# Mutations in a minibinder against a bacterial DUF262 domain-containing protein

Target sequence: MATLQQELIVRGEQVERVFINYQDKKYVVNRQYQRKLIWTIEEKQNFIDSIIKGFPIPIILLAEPLGRKDGTLEIIDGMQRMNAIMSFISNDFSFNGFYFDLNTFATTKDLLDRGVIDQKMPLLDRSQCLAIASYPVPLSIYEAAERDSVEEVFRRSVQAN

Starting 63-residue binder: MDKEEIMRKVLRKQLKKEGYDDDYIEYIMDNKGLAKILIKNYIQYYKSFGYSEEDIIEIVKKQ

Backbone model:
Amino acid sequence: MATLQQELIVRGEQVERVFINYQDKKYVVNRQYQRKLIWTIEEKQNFIDSIIKGFPIPIILLAEPLGRKDGTLEIIDGMQRMNAIMSFISNDFSFNGFYFDLNTFATTKDLLDRGVIDQKMPLLDRSQCLAIASYPVPLSIYEAAERDSVEEVFRRSVQAN
Amino acid sequence: MDKEEIMRKVLRKQLKKEGYDDDYIEYIMDNKGLAKILIKNYIQYYKSFGYSEEDIIEIVKKQ
Repeated sequence: MATLQQELIVRGEQVERVFINYQDKKYVVNRQYQRKLIWTIEEKQNFIDSIIKGFPIPIILLAEPLGRKDGTLEIIDGMQRMNAIMSFISNDFSFNGFYFDLNTFATTKDLLDRGVIDQKMPLLDRSQCLAIASYPVPLSIYEAAERDSVEEVFRRSVQAN
Repeated sequence: MDKEEIMRKVLRKQLKKEGYDDDYIEYIMDNKGLAKILIKNYIQYYKSFGYSEEDIIEIVKKQ
């Protein structure tokens, strides 16, 4: 008999909320399996362009482990997409030669004021920064049964080898 | 090749395009529940551009 969870609900989470959760360490990756980010800067820029233009993007799949105690979610698919958004907001790369305006979010302004990140110039237009801030990131949360946990499946696979 | 096998190949190709290494891809593929969800998610994404499920299968076969 199949033990698959019920159909997942896709919810749109605004980029600002996603960034706050990212800063609060609510999204985690299993570093044992995902060692390197391999998107080029150009690939990241193309993805940011899709967000600014309001195009659909692939759903980011998160896993909520059964019996969790702190509300963290593991990123199952979409780590490159998450990294592109978070790193652009943090001023790690430019889009068409322009950097995200750190005054757009209260959270990024706080990081700027505390000297944690620096504003690079020139600034992306305010309208484009607001388009990014309000973009509904498609998130899906998978509730893993005990035997369906991503770590347990990997542990068994490694042991068989 | 039946439809399920084709869709699993679609998922493998998509995960490779996303930059995951082979170990992680097999980790995902070995969890049938996760693989099914990811297949649904990518199909839904392609359908948002007007592709049918059959169109998606044909596109992947040509790659």

All structures and effects on binding described here are computed, not measured.

## E to D at position 18, D to F at 21, Y to I at 24 and I to A at 28

The binder with these mutations should bind the target less avidly than the parent, the best design so far, which is kept. The mutant cannot be placed reliably. In the parent, binder E18 forms a salt bridge with target R81, while binder Y24 rests on target Y33 and hydrogen-bonds to the backbone of target I76. Aspartate shortens the reach and isoleucine cannot make that bond, so either may matter. Binder D21 and I28 only graze the target.

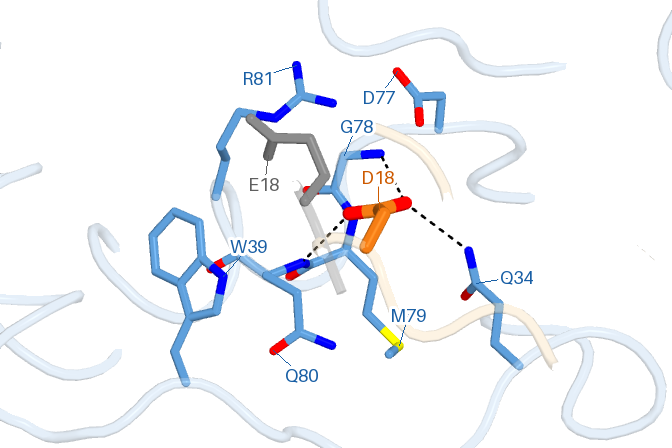
E to D at position 18 near target Q80 and R81, with the old side chain gray, the new one orange and target residues blue. Throughout, dashed lines are the polar contacts of just the one model drawn; the description keeps to bonds found in a majority of the models.

## Y to F at position 20 and L to Q at 38

This mutant is predicted to grip the target worse and is dropped. Its pose is uncertain. Phenylalanine lacks the hydroxyl with which binder Y20 can hydrogen-bond to target D77 and the G78 backbone. Glutamine also alters the contact of binder L38 with target L61 and D77, so the cause is not isolated.

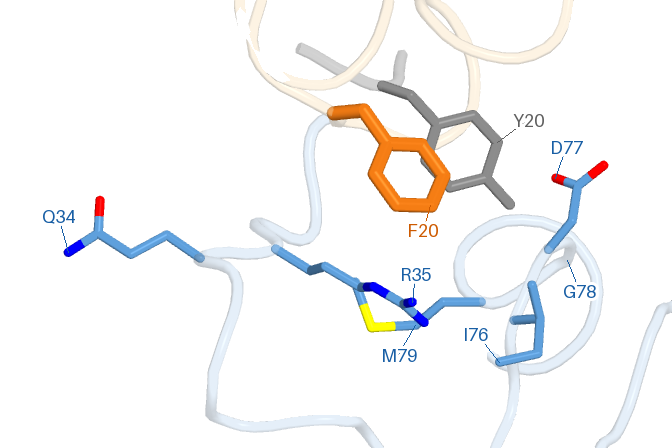
Y to F at position 20, beside target D77 and G78.

## Y to A at position 27 and I to F at 37

In predicted binding, mutant and parent roughly tie, and the parent stays. Alanine gives up most of binder Y27's contact with target Y33, V150, V153 and F154. Binder F37 keeps isoleucine's partners, target L8, L61 and Y142, and adds S140 and I141. A gain may offset a loss, or neither may matter much.

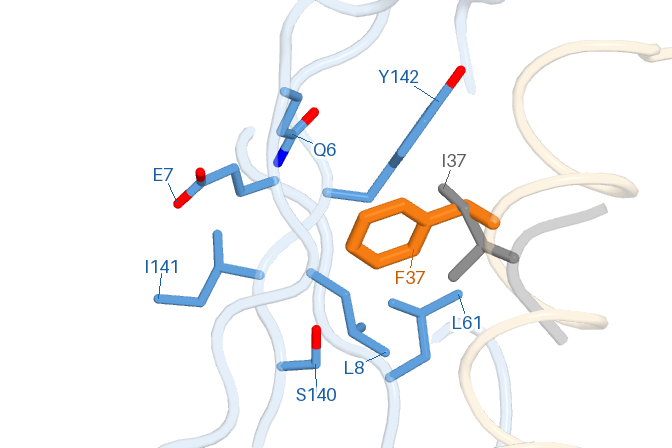
I to F at position 37, among target L8, L61 and Y142.

## K to Y at position 17 and Y to I at 27

In this mutant, modelled recognition of the target is poorer than in the parent, which is retained. No dependable pose emerges. Binder K17 only brushes target W39 in the parent. Since the previous mutant tolerates losing Y27, a poor fit of the new tyrosine or branched isoleucine seems likelier than the missing ring alone.

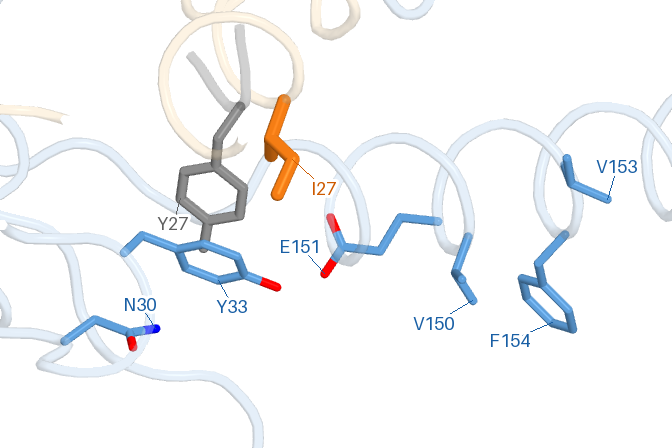
Y to I at position 27, near target V150, V153 and F154.

## Y to I at position 20 and Q to R at 44

Following these mutations, the complex shows impaired predicted binding, and both are discarded. The pose is again unresolved. Isoleucine cannot reproduce binder Y20's hydrogen bonds to target D77 and G78. Arginine may also be unwelcome where binder Q44 skims the nonpolar target V10 and I59.

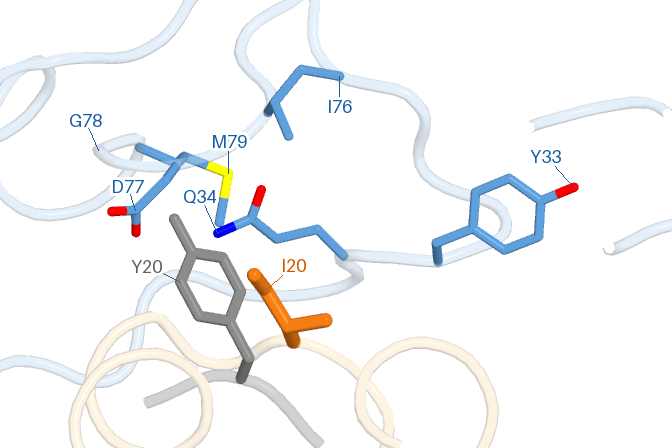
Y to I at position 20, near target D77 and G78.

## K to R at position 16 and S to A at 48

This mutant should bind more avidly than the parent, and replaces it. Binder residue 16 has no lasting target contact in either form. Binder A48 lies against target P56 as serine does, and binder Y24 gains contact with target R35. Alanine favors helices and suits a nonpolar proline ring, which may explain the gain.

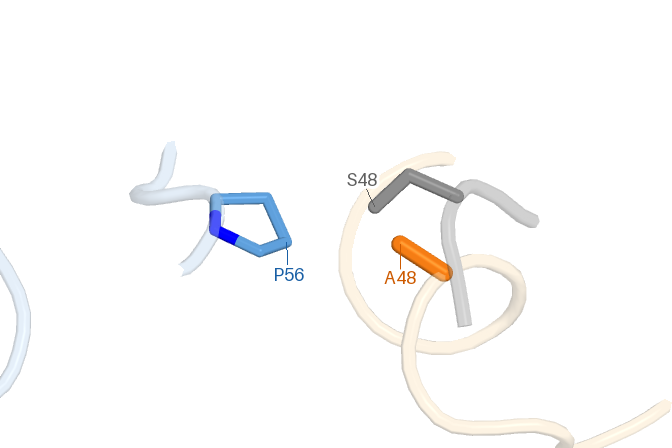
S to A at position 48, against target P56.

## G to R at position 33 and I to L at 43

With these mutations, the binder is expected to grip the target better, and both are carried forward. Glycine offers no side chain, whereas binder R33 reaches from its loop to target Y142, plausibly adding useful surface. Binder residue 43 stays out of contact. Elsewhere, binder Y20 trades target R35 for Q34, and binder Y24 also leaves R35.

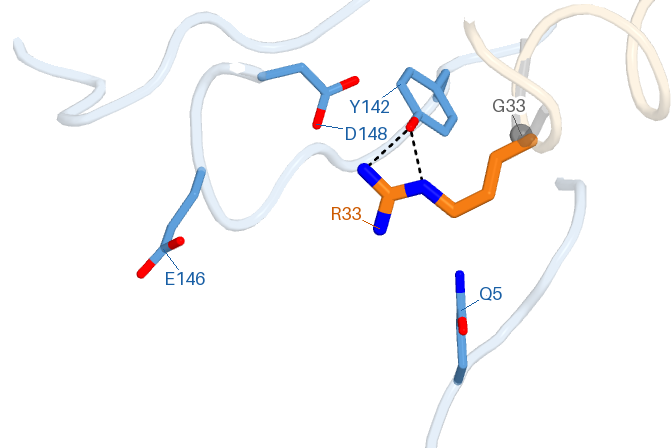
G to R at position 33 near target Y142, with the old binder laid onto the new pose.

## L to F at position 15, I to M at 37, Y to H at 42 and Q to M at 44

The predicted advantage goes to the parent by a wide margin, so it stays. The mutant has no trustworthy pose. In the parent, binder Y42 touches target P58 and hydrogen-bonds to D77 and R81, which the shorter histidine may not reach. Methionine also disturbs a hydrophobic contact at binder position 37, while L15 and Q44 are marginal. No single mutation can be blamed.

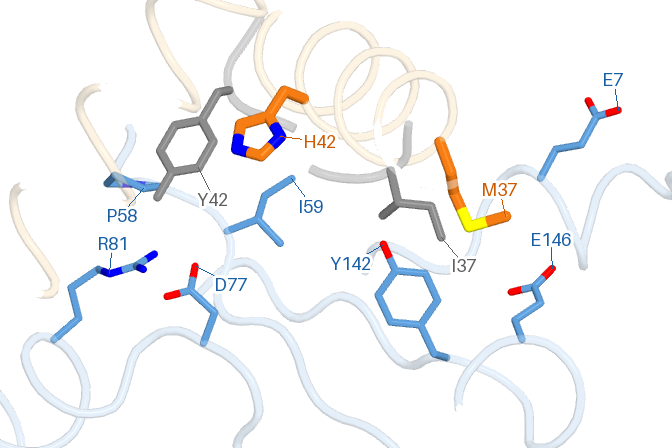
I to M at position 37 and Y to H at 42, with target P58, D77, R81 and Y142.

## Y to L at position 20 and Y to R at 27

Recognition is predicted to be poorer in this mutant, which is set aside. Binder L20 meets target R35 but loses tyrosine's hydrogen bonds to D77 and G78, and binder Y24 loses its bond to target I76. Binder R27 keeps target F154 and adds V158, evidently without compensating.

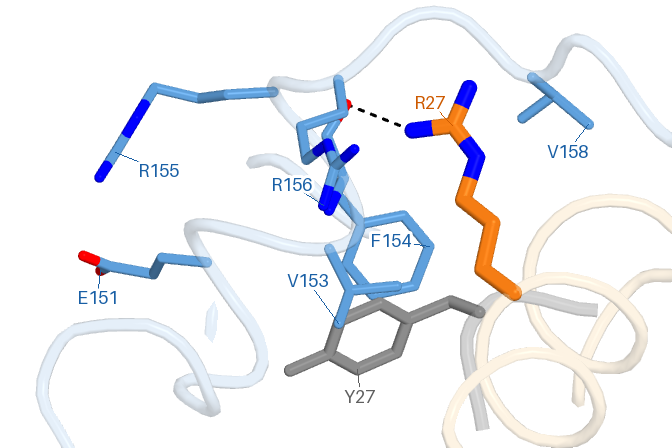
Y to R at position 27, beside target F154 and V158.

## Q to E at position 14, Y to M at 27, N to H at 31 and I to L at 59

After these mutations, the complex shows improved computed binding, and the mutant becomes the parent. Binder M27 spreads over target V150, V153 and F154, where the parent's tyrosine holds only F154. Binder H31 replaces asparagine's hydrogen bond to target D148 with one to its backbone, and adds contact with Y142. Binder residues 14 and 59 make no steady contact. A flexible nonpolar chain plausibly suits the valine-rich patch, though credit cannot be divided. The gain comes despite binder Y20 losing its bond to target D77.

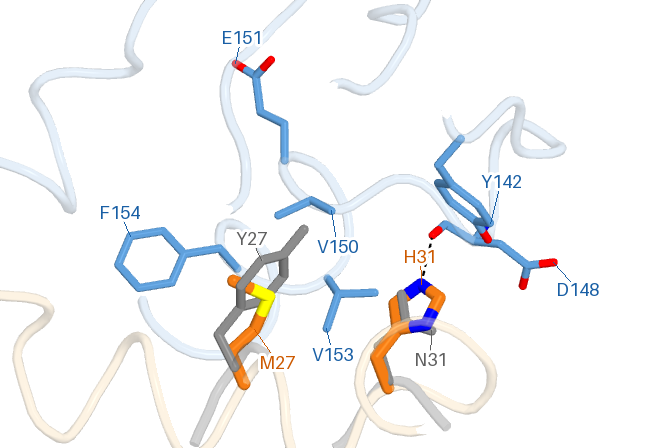
Y to M at position 27 and N to H at 31, with target Y142, D148, V150, V153 and F154.

## H to S at position 31 and Y to V at 45

This mutant should bind less avidly than the parent and is not kept. Binder S31 loses histidine's hold on target D148 and only grazes Y142. Binder V45 reaches target P58 alone, whereas tyrosine covers P56, I57 and P58. Both smaller side chains probably bury too little surface.

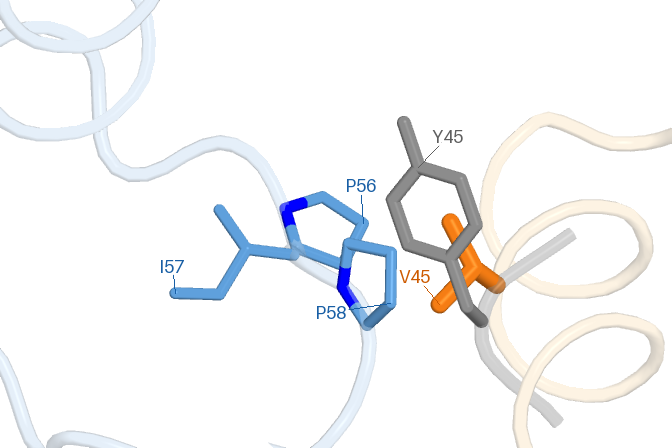
Y to V at position 45, beside target P56, I57 and P58.

## E to S at position 18 and I to K at 37

With this pair, the binder is predicted to grip far worse, and the parent stands. No reliable complex is obtained. Serine cannot match binder E18's salt bridge to target R81 and is probably too short for its bonds to the M79 and Q80 backbone. Lysine brings charge to binder I37's site among target L8, L61 and Y142. Either could be costly.

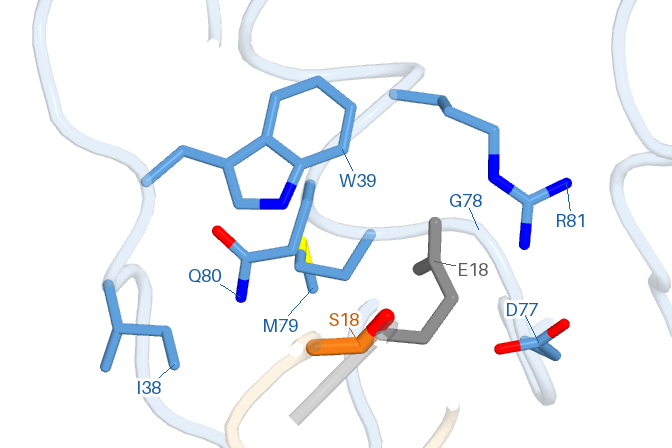
E to S at position 18, near target M79, Q80 and R81.

## E to H at position 18 and R to M at 33

Between mutant and parent, predicted binding favors the parent, which is retained. Binder H18 still touches target R81 but loses the salt bridge and backbone hydrogen bonds. Binder M33 keeps arginine's contact with target Y142, making position 18 the likelier cause.

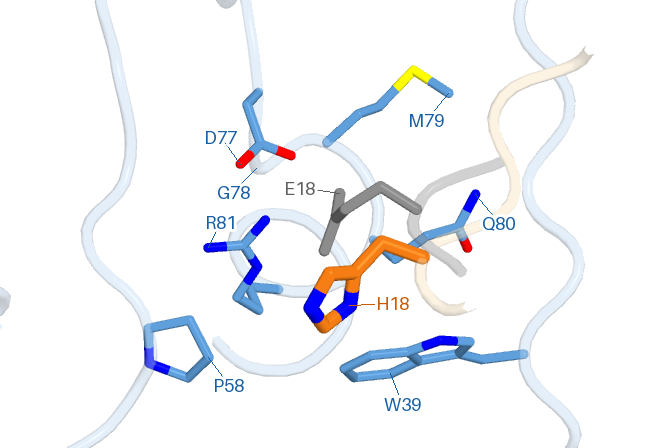
E to H at position 18, beside target Q80 and R81.

## K to R at position 32, R to D at 33, L to I at 34 and K to H at 40

Modelled recognition in this mutant about equals that of the parent, which stays. Binder D33 still touches target Y142 and adds a hydrogen bond, suggesting that positive charge is dispensable here. Binder I34 keeps target Y142 and exchanges V150 for L61. Binder residue 32 remains peripheral, and 40 stays out of contact.

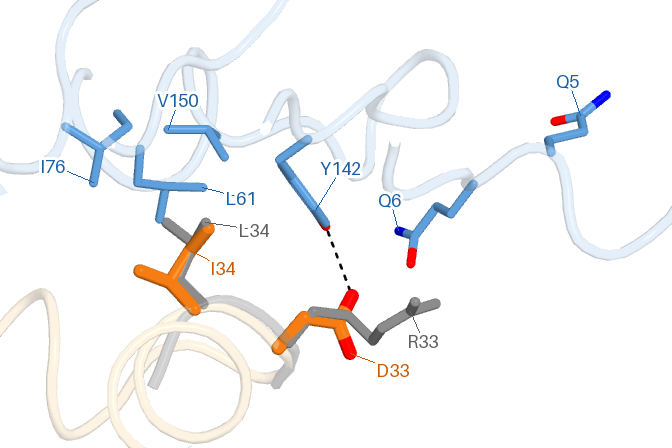
R to D at position 33 and L to I at 34, near target L61, Y142 and V150.

## L to R at position 38 and F to W at 49

Following these mutations, predicted binding is impaired, and neither is kept. Binder R38 forms a salt bridge with target D77 but abandons L61, and binder L15 and Y20 lose contact with D77. Binder W49 adds target F55 to its contact with P56. The new interactions apparently do not repay the disturbance.

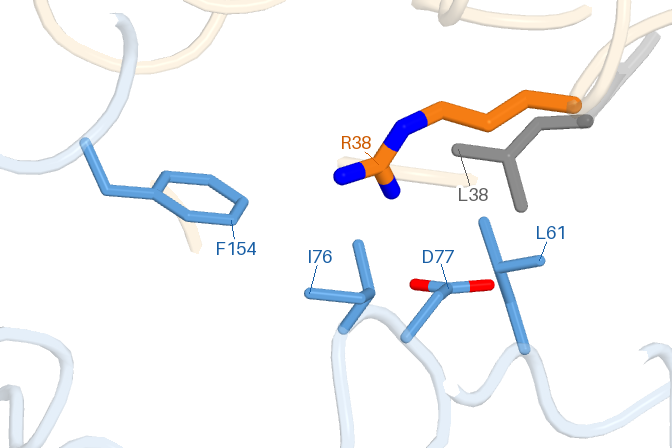
L to R at position 38, near target L61 and D77.

## E to D at position 18 and N to D at 41

This mutant should bind less avidly, so the parent remains. Binder D18 keeps the salt bridge with target R81 but loses glutamate's side-chain bonds to the M79 and Q80 backbone, suggesting that length matters alongside charge. Binder D41 stays on target I59 and gains a bond to S140, while binder I37 loses target L61 and binder Y42 sits less closely against target D77.

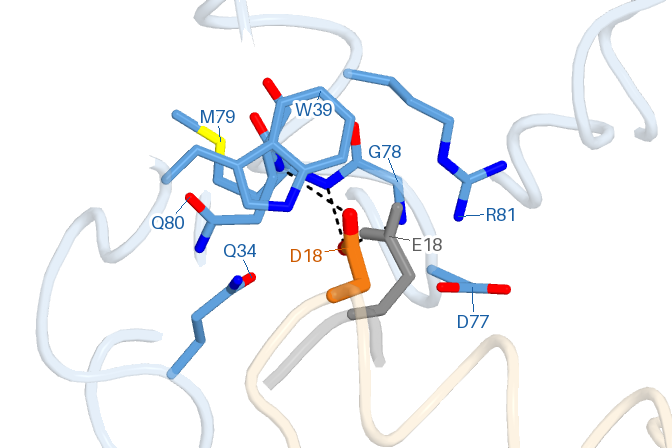
E to D at position 18, near target M79, Q80 and R81.

## D to N at position 30 and L to E at 38

With these mutations, the binder is expected to grip better and becomes the parent. Binder residue 30 has no steady contact. Binder E38 keeps leucine's contacts with target L61 and D77, but puts like charges close together. Binder E18 and Y20 gain bonds to the backbone of target R81 and M79, respectively. These may help, but the local contacts do not explain the gain.

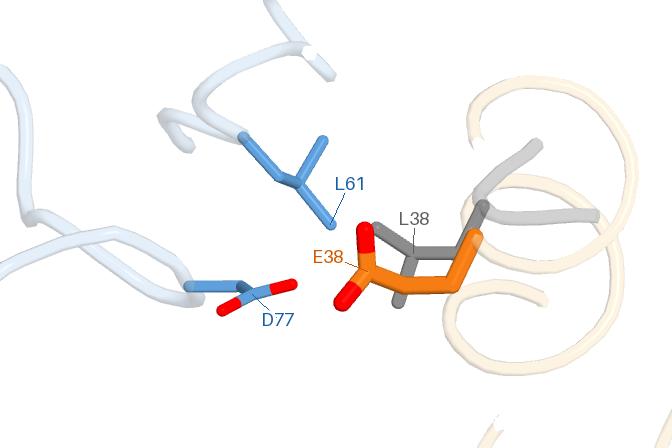
L to E at position 38, beside target L61 and D77.

## D to F at position 21, E to D at 38, N to Q at 41 and F to Y at 49

The parent holds a large predicted advantage and is kept. The mutant's pose is undetermined. Aspartate at binder position 38 retains the charge near target D77 with less chain to offer L61. Glutamine may overshoot binder N41's fit against target I59 and S140. Binder F49, on target P56, and the non-contacting binder D21 also change, leaving the cause open.

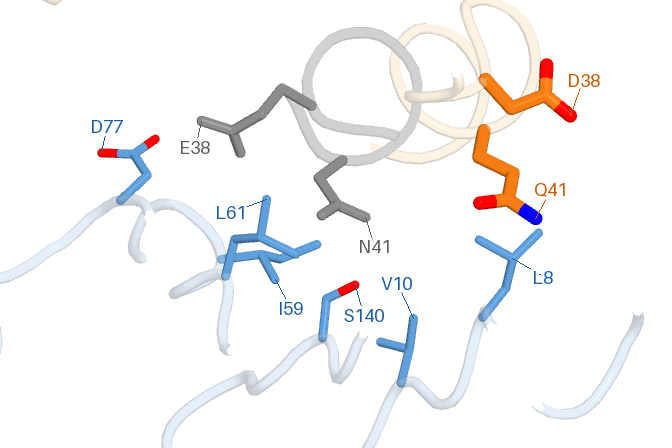
N to Q at position 41 and E to D at 38 near target I59, L61, D77 and S140, with the mutant laid onto the parent's pose.

## K to H at position 17 and D to S at 21

Predicted recognition is poorer in this mutant, and it is dropped. Binder H17 keeps the backbone bond to target W39 and adds contact with it, while binder S21 only brushes target Y33 and R35. Binder N41 shifts its bond from target S140 to the I59 backbone, and binder Q44 leaves target I59. With gains as well as losses, the contacts give no clear explanation.

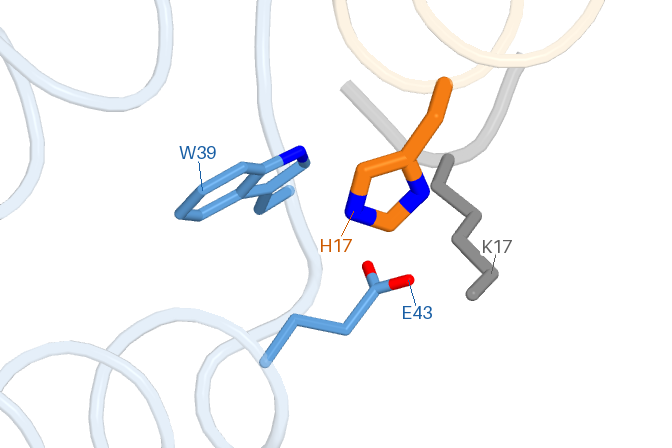
K to H at position 17, near target W39 and E43.

## The final design

The best design carries binder E14, R16, M27, N30, H31, R33, E38, L43, A48 and L59. Its interface is modelled with confidence, and it is predicted to bind far better than the starting design.

Final sequence: MDKEEIMRKVLRKELRKEGYDDDYIEMIMNHKRLAKIEIKNYLQYYKAFGYSEEDIIELVKKQ

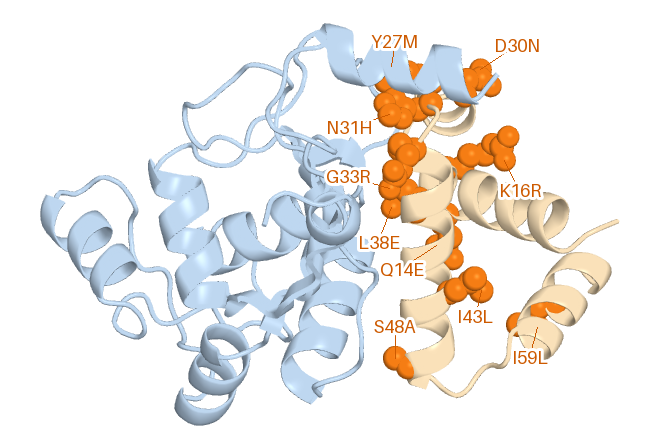
The final complex, with the target pale blue, the binder pale orange and side chains that differ from the start as orange spheres.

## What the target wants from a binder

The predictions favor a polar network around target I76 to R81, although no mutation is tested alone. Binder position 18 appears to need glutamate, for both its charge and its reach to the target backbone. Tyrosines at binder positions 20, 24 and 42 combine ring contacts with hydrogen bonds, and every mutant replacing one fares worse.

They also favor nonpolar cover on either side. Binder position 37 accepts isoleucine or phenylalanine against target L8, L61 and Y142, while binder Y45, A48 and F49 cover the stretch from target P56 to P58. Asparagine suits binder position 41, and position 33 tolerates either charge beside target Y142. Binder M27 and H31 arrive with a gain but are not steady contacts in the final model.

The predictions argue against shortening residue 18 or 45, removing the hydroxyl at 20, or placing lysine at 37. Charge pairing alone is a poor guide at binder position 38: beside target D77, glutamate appears in an improved mutant, whereas arginine and aspartate appear in poorer ones.